Biochemist: What surface does this nanobody cover? The target comes from the probable leucine-rich repeat receptor-like serine/threonine-protein kinase At3g14840.

The target sequence is: MTALTSLSIATNSFSGPIPKELGNLKELTMLAFGSNNFSGTLPPELGNLVKLKELYMDSCRFSGEIPSTFAKLTNMQLL

The starting nanobody is: QVQLQESGGGLVQAGGSLRLSCAVSGIIISDNVLYWYRQAPGKQRELVAIILEHDFTMYADSAKGRFTISRDNTKNTVYLQMDNLKPEDTAVYYCNAESGSEHYWGQGTQVTVSS

Folding the sequences together gives this model.
Amino acid sequence: MTALTSLSIATNSFSGPIPKELGNLKELTMLAFGSNNFSGTLPPELGNLVKLKELYMDSCRFSGEIPSTFAKLTNMQLL
Amino acid sequence: QVQLQESGGGLVQAGGSLRLSCAVSGIIISDNVLYWYRQAPGKQRELVAIILEHDFTMYADSAKGRFTISRDNTKNTVYLQMDNLKPEDTAVYYCNAESGSEHYWGQGTQVTVSS
Repeated sequence: MTALTSLSIATNSFSGPIPKELGNLKELTMLAFGSNNFSGTLPPELGNLVKLKELYMDSCRFSGEIPSTFAKLTNMQLL
Repeated sequence: QVQLQESGGGLVQAGGSLRLSCAVSGIIISDNVLYWYRQAPGKQRELVAIILEHDFTMYADSAKGRFTISRDNTKNTVYLQMDNLKPEDTAVYYCNAESGSEHYWGQGTQVTVSS
């Protein structure tokens, strides 16, 4: 069994906050949830995705600041 | 070879319930991502529900609170429990499994909700 390294749920009709449990997918190198109705603040738990290289979060309804835990994501490109 | 077979669709009155099943062969579903999509007439296919590793689930807004994705790893089968059905839920429902970089689709099962 291999752990998930890439997840895209972009361009759909998801709403509400990004679930903090996505921070448990520690092998992710790409995460895309843009072009949805996600709202609220980004969960600090996404900072646990230390292998993440690409995060696609455009065209949603997020508010607030990028969590300080994202400082751990030294190779990540916010897109 | 990977095969997905949906079942459990049918005609149901508004407010009713259906349980869709997706029997999967050729891959073991326990640590993979499983999806339910639907496509209504004249609309684009849309993602309805996801079950991730560790049985974490996510739902599209239209499904939240009414639909439940689950799986039985001993039967290698994914389910979509659909409650409080509405006419706008009428669609062909597809399961999809992701293994490696590949996505595998079933043939779909028709769900029709009458008013």

Structural biologist: It covers a largely hydrophobic patch made mostly of loops. Numbering each chain sequentially, the target presents Leu4, Ile9, Phe14, Pro19, Leu25 and Phe38 in loops, Leu7 on a strand, and Glu21 in a helix. The binder meets them mainly with CDR2, helped by CDR1 and the framework. All structures and outcomes here are predictions, and real binding may differ.

Biochemist: Would you estimate that F56Y, in the binder's CDR2, improves, impairs or maintains binding?

Structural biologist: It likely impairs it. Binder Phe56 rests against target Pro19 and Glu21, whereas the tyrosine variant has no reliable predicted placement. The added hydroxyl may be awkward to accommodate there. The starting design remains our reference, the best so far.

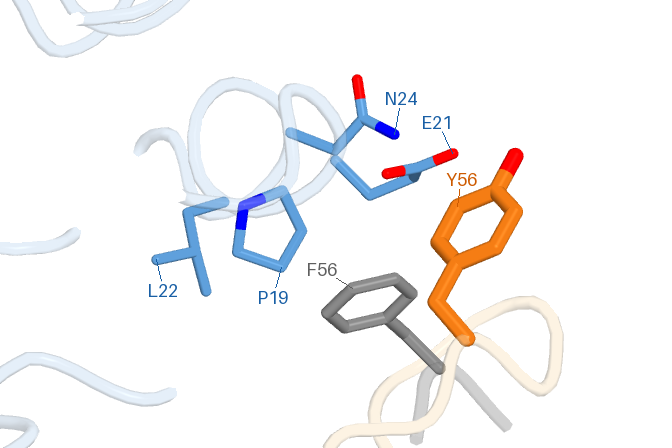
F56Y beside target Pro19, Glu21, Leu22 and Asn24, with the old side chain gray, the new one orange and target residues blue. Each close-up shows one of several predicted models, with close polar atoms joined by dashes; the text goes by what most predictions agree on, which may be fewer bonds.

Biochemist: Take I28V and V33I in CDR1, with M58Q and Y59P in CDR2. Is the predicted effect on affinity positive, negative or null?

Structural biologist: Strongly negative, with no dependable pose. In the reference, binder Met58 lies against target Ile9, Pro19 and Phe38, and Val33 against target Leu4; the other two only graze the target. Glutamine may be too polar for that patch, and proline could distort the backbone, but no swap is isolated.

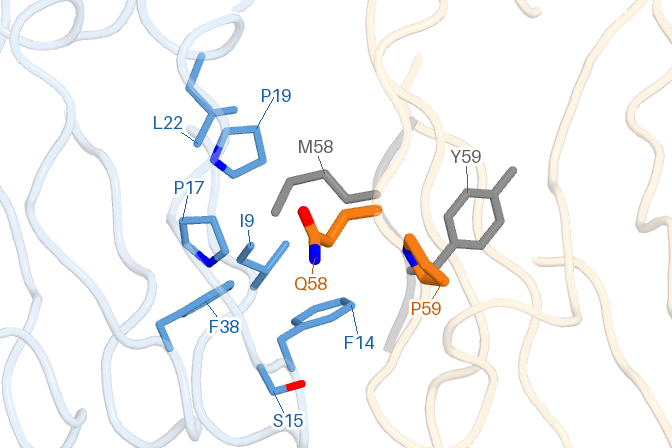
M58Q and Y59P, with target residues including Ile9, Phe14, Pro19 and Phe38.

Biochemist: Is it fair to expect the CDR2 variant with I50Q and L52Y to outperform the reference?

Structural biologist: No, it is predicted to underperform badly. Binder Ile50 normally touches target Ile9 and Phe14, while Leu52 meets target Leu7. Both swaps bring polar groups to a greasy surface, which may be why the variant cannot be placed confidently.

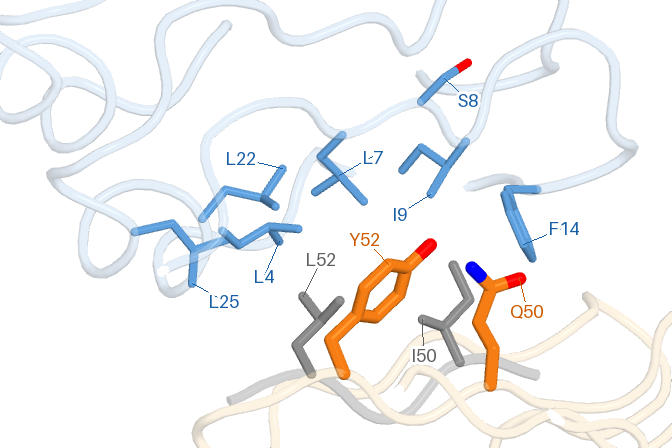
L52Y and I50Q, with target residues including Leu7, Ile9 and Phe14.

Biochemist: Does E102V, in CDR3, make the binder stickier?

Structural biologist: No, it is predicted to be about equally sticky. Neither glutamate nor valine keeps contact with the target, so the new hydrophobic group has no apparent partner. The swap is not kept.

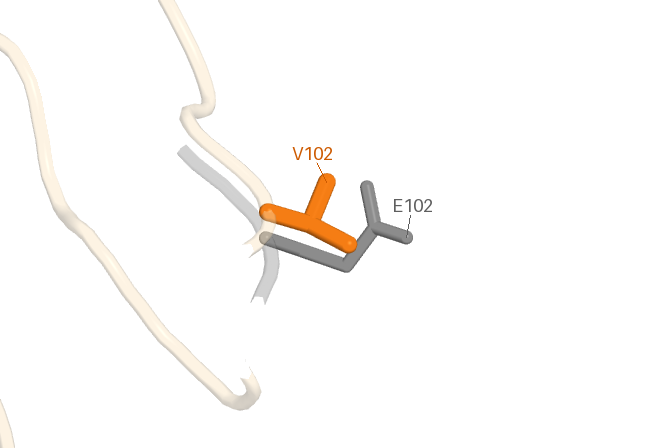
E102V, with no target residue close enough to be drawn.

Biochemist: In the model, does L34I in CDR1, together with L52A, D55G and M58L in CDR2, tighten or loosen the complex?

Structural biologist: It loosens it greatly, leaving the pose uncertain. Alanine probably cannot reach target Leu7 as Leu52 does, and branched leucine may fit target Ile9, Pro19 and Phe38 less well than flexible methionine. Binder Leu34 and Asp55 make no lasting contacts, though changing them could affect loop shape.

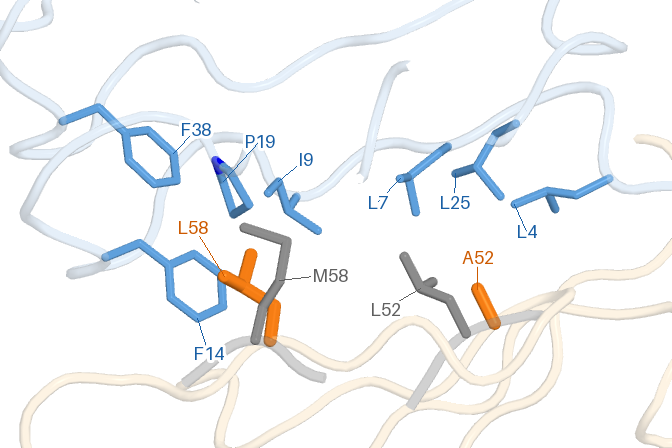
M58L and L52A, with target residues including Leu7, Ile9, Pro19 and Phe38.

Biochemist: What is your estimate for S30Y in CDR1: improved, impaired or maintained binding?

Structural biologist: Likely maintained. Binder Ser30 has no consistent hold on the target, and the much larger tyrosine finds none either. The reference stands.

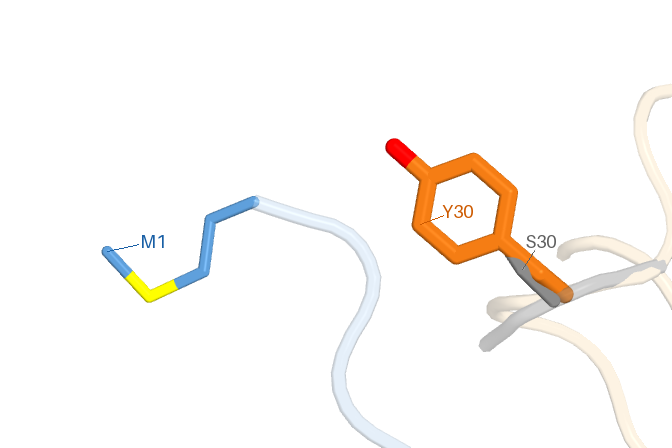
S30Y, shown with target Met1.

Biochemist: Is the effect on affinity positive, negative or null when I28V joins the CDR2 swaps I50A, E53S and Y59W?

Structural biologist: Very negative in the prediction, with no trustworthy placement. Binder Glu53 ordinarily hydrogen-bonds to the backbone of target Leu4 and touches target Leu25, while Ile50 covers target Ile9 and Phe14. Shortening both plausibly sacrifices those contacts, although the two more peripheral swaps may contribute.

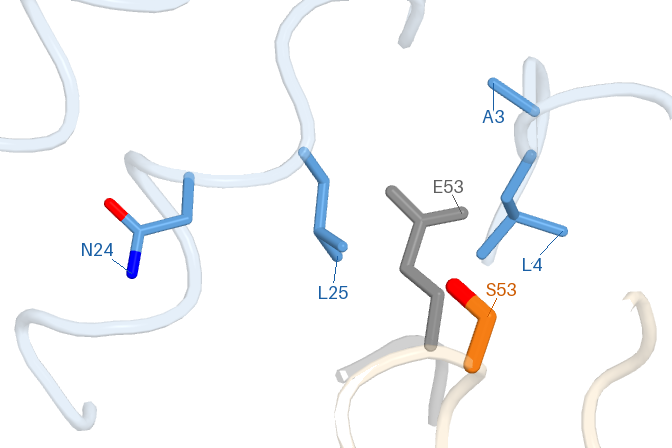
E53S, with the variant laid onto the earlier design's pose, near target Ala3, Leu4, Asn24 and Leu25.

Biochemist: Would you say E53Y alone outperforms the reference?

Structural biologist: No, its predicted binding is weaker, and its position is unresolved. Tyrosine replaces a flexible carboxylate with a bulky ring, so I suspect it forfeits the hydrogen bond to the backbone of target Leu4.

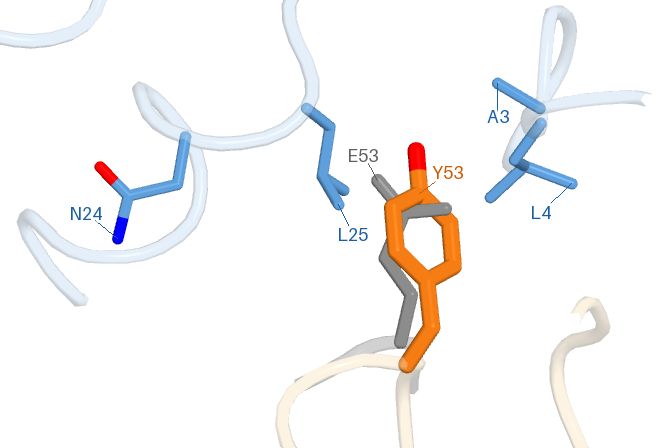
E53Y near target Ala3, Leu4, Asn24 and Leu25.

Biochemist: Do I28S, D31N and Y35K in CDR1, plus L52F in CDR2, make it stickier?

Structural biologist: No, about equally sticky in the model. Binder Phe52 keeps target Leu7 and adds Leu22 and Leu25, Asn31 still meets target Met1, and binder Glu98 reaches target Leu4. However, binder Glu53 loses its hydrogen bond and its contact with target Leu25, and binder Leu47 stops packing against target Asn12. Gains and losses may cancel, and none of these swaps is kept.

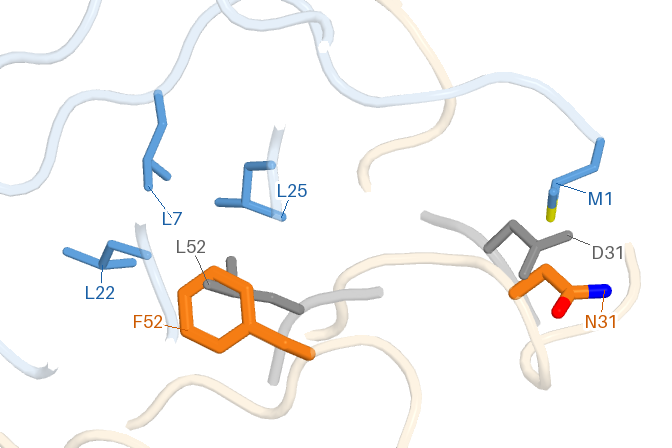
L52F and D31N, with target Met1, Leu7, Leu22 and Leu25.

Biochemist: Does the modelled complex tighten or loosen with I28M, D31R, I50V and L52F?

Structural biologist: It loosens, and no clear pose emerges. Phe52 is tolerated in the previous combination, which points tentatively to its companions. Valine offers less bulk than Ile50 against target Ile9 and Phe14, while arginine replaces the small, acidic Asp31 beside target Met1.

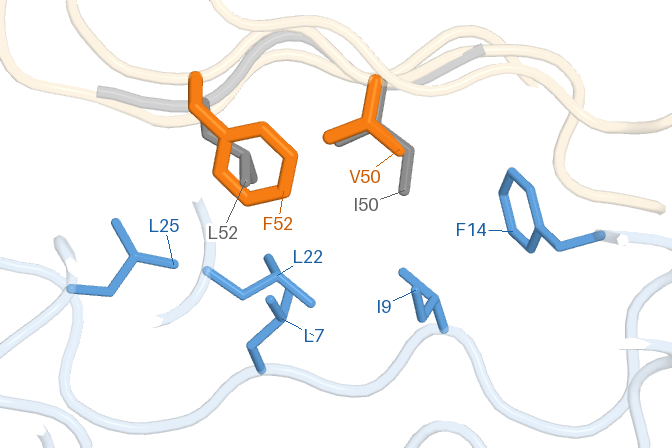
L52F and I50V, with target Leu7, Ile9, Phe14, Leu22 and Leu25.

Biochemist: Would S30I with F56R improve, impair or maintain binding?

Structural biologist: It likely impairs it severely; the model cannot settle on a placement. Binder position 30 has no regular contact and tolerates tyrosine, so Arg56 is the likelier cause. It puts a charge where a nonpolar ring lies against target Pro19, and nearby target Glu21 apparently does not compensate.

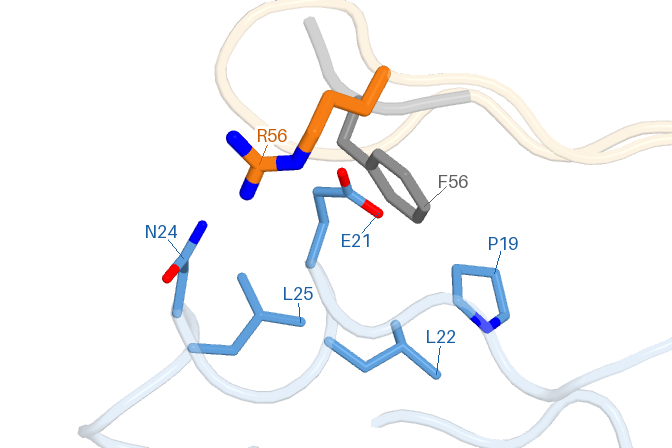
F56R near target Pro19, Glu21, Leu22, Asn24 and Leu25.

Biochemist: For F56V with G100R in CDR3, is the effect on affinity positive, negative or null?

Structural biologist: Positive, by prediction, and this variant becomes the reference. Binder Val56 keeps target Glu21 but trades Pro19 for Leu22 in the helix, and binder Met58 gains target Phe14. A compact aliphatic side chain may sit better here than a ring. Arg100, like the glycine it replaces, has no steady contact, but the two swaps' contributions are not separated.

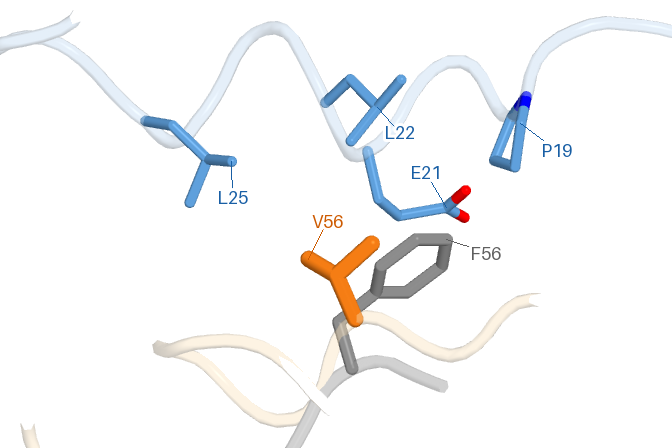
F56V near target Pro19, Glu21, Leu22 and Leu25.

Biochemist: Is it accurate to say that adding H54L, in CDR2, outperforms this new reference?

Structural biologist: Yes, by a large predicted margin, so it carries forward. Binder His54 touches only target Asn24, whereas leucine also reaches target Thr2 and Leu25, probably giving that edge better nonpolar cover. Binder Leu52 gains target Leu25, and Glu53 gains a hydrogen bond to the backbone of target Ala3. This seems to outweigh the contacts that binder Ile50, Glu53 and Met58 lose with target Ile9, Leu25 and Phe38, respectively.

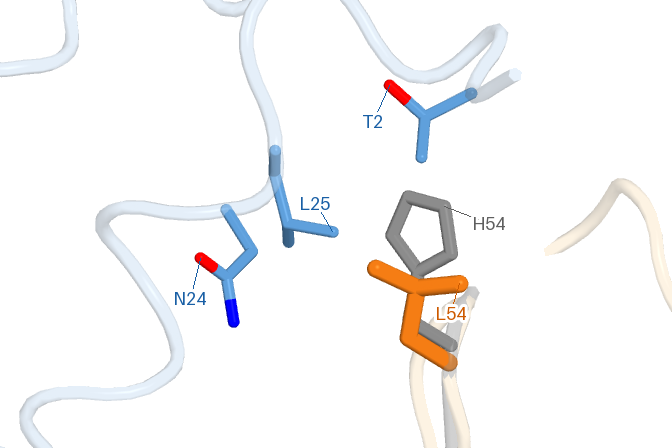
H54L near target Thr2, Asn24 and Leu25.

Biochemist: Do I29V and L34N in CDR1, V56I in CDR2 and S101G in CDR3 make it stickier?

Structural biologist: Yes, it is predicted to be stickier, and all four enter the reference. Only position 56 steadily touches the target: isoleucine, one carbon larger, keeps target Glu21 and Leu22 and adds Leu25. Binder Leu52 gives up that same leucine, while Met58 regains target Phe38. Better filling by Ile56 is plausible, though the other swaps could act indirectly.

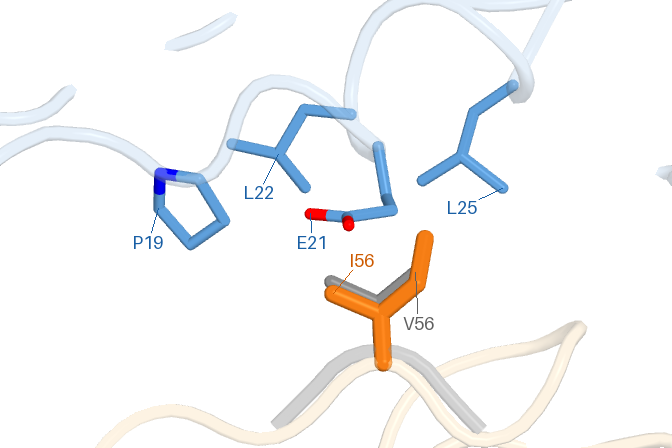
V56I near target Pro19, Glu21, Leu22 and Leu25.

Biochemist: Do L52A, L54H, D55G and I56F, all in CDR2, tighten or loosen the computed complex?

Structural biologist: They loosen it sharply, with no convincing pose. In the reference, binder Leu52 meets target Leu7, while Leu54 and Ile56 share target Leu25. This variant shortens the first and returns the others to their starting residues, probably dismantling that hydrophobic cluster. Glycine may also make the loop floppier.

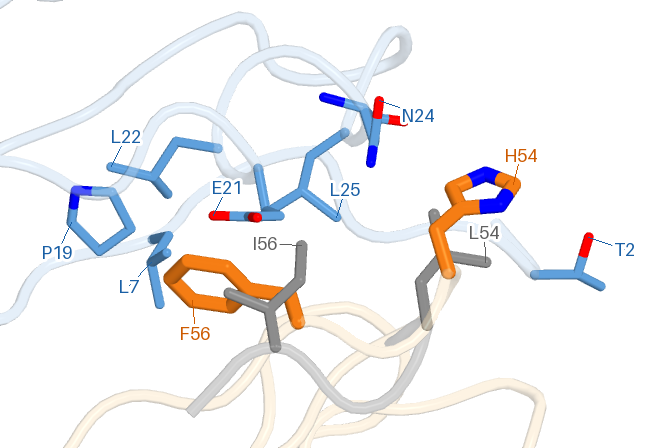
I56F and L54H, with target residues including Thr2, Glu21, Leu22, Asn24 and Leu25.

Biochemist: How would you estimate binding for I28S, E53R, L54F and D55G together?

Structural biologist: Likely much impaired. Binder Glu53 lies along target Thr2, Ala3 and Leu4, hydrogen-bonding to the backbones of the last two. Arginine merely brushes target Ala3 and Leu25, and its side chain cannot accept hydrogen bonds as a carboxylate does. Binder Phe54 keeps target Asn24 and Leu25 but loses Thr2. Positions 28 and 55 remain uninvolved in steady contacts, and a gain between binder Asp31 and target Met1 seems insufficient.

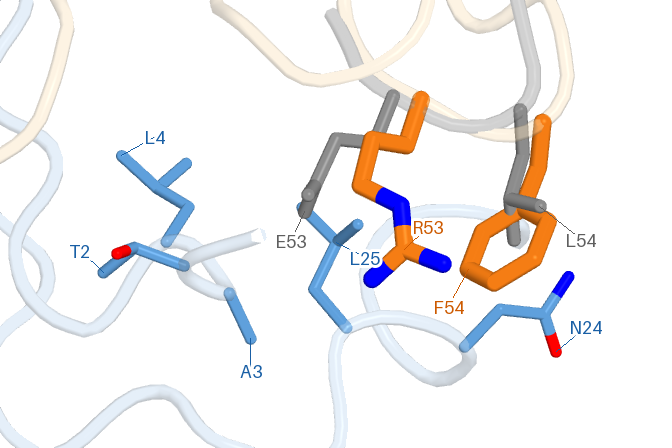
E53R and L54F, with target Thr2, Ala3, Leu4, Asn24 and Leu25.

Biochemist: Is the expected effect of I56Y alone on affinity positive, negative or null?

Structural biologist: Negative, in the model. Tyrosine keeps target Glu21 and hydrogen-bonds to target Asn24, but abandons Leu22 and Leu25. Binder Leu54 also loses target Asn24 and Leu25. Even with extra hydrogen bonds from binder Asp61 and Lys64 to target Ser15, the variant falls behind, suggesting that snug nonpolar packing matters more here.

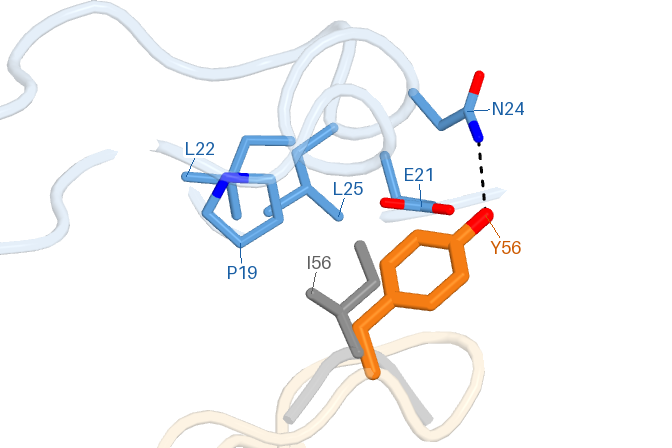
I56Y near target Pro19, Glu21, Leu22, Asn24 and Leu25.

Biochemist: Would you say the CDR2 swap I50W outperforms the reference?

Structural biologist: No, it is predicted to fall far short. Binder Ile50 sits against target Phe14, and tryptophan is probably too large for that space. Without a reliable pose for the variant, crowding remains an inference.

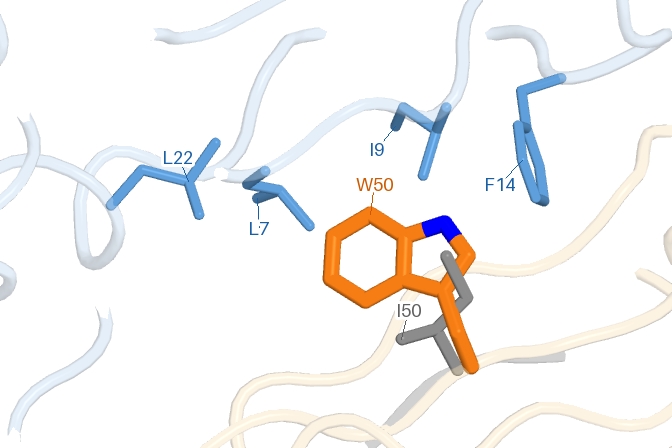
I50W near target Leu7, Ile9, Phe14 and Leu22.

Biochemist: Which design comes out best overall?

Structural biologist: The one carrying I29V, L34N, H54L, F56I, G100R and S101G relative to the start. It is predicted to bind far better than the starting nanobody, with a confidently modelled interface.

Its sequence is: QVQLQESGGGLVQAGGSLRLSCAVSGIIVSDNVNYWYRQAPGKQRELVAIILELDITMYADSAKGRFTISRDNTKNTVYLQMDNLKPEDTAVYYCNAESRGEHYWGQGTQVTVSS

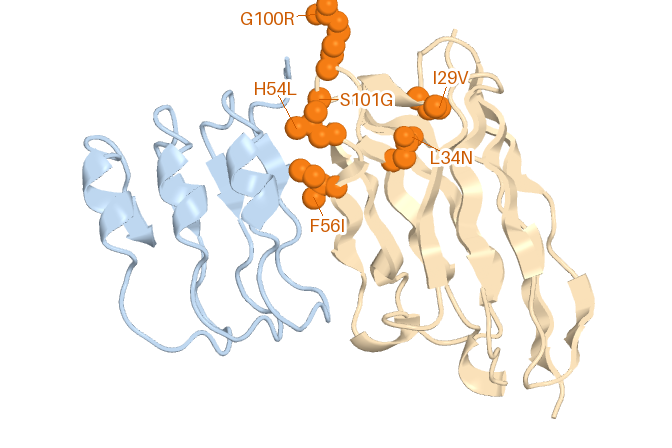
The whole final complex, with the target pale blue, the binder pale orange and side chains that differ from the start as orange spheres.

Biochemist: So what does this target want from a binder?

Structural biologist: The predictions favor medium-sized nonpolar side chains across CDR2. Binder Leu54, the best-supported single change, covers target Thr2, Asn24 and Leu25, and Ile56 fits against target Glu21, Leu22 and Leu25. Binder Ile50 meets target Phe14, Leu52 meets target Leu7, and Met58 spans target Ile9, Phe14, Pro19 and Phe38.

They also favor glutamate at binder position 53, hydrogen-bonded to the backbone of target Ala3 and Leu4. Around this core, binder Val33 touches target Leu4, framework Leu47 and Ala60 lie against target Phe14, and binder Asp61 and Lys64 hydrogen-bond with target Ser15, although no variant isolates their roles.

The predictions argue against tyrosine at binder positions 53 or 56 and tryptophan at 50. Less certainly, because those swaps come in groups, they disfavor arginine at 53 or 56, shrinking 50 or 52, and adding polarity at 50, 52 or 58. Hydrophobic groups at positions out of contact, such as 30 and 102, bring no expected benefit.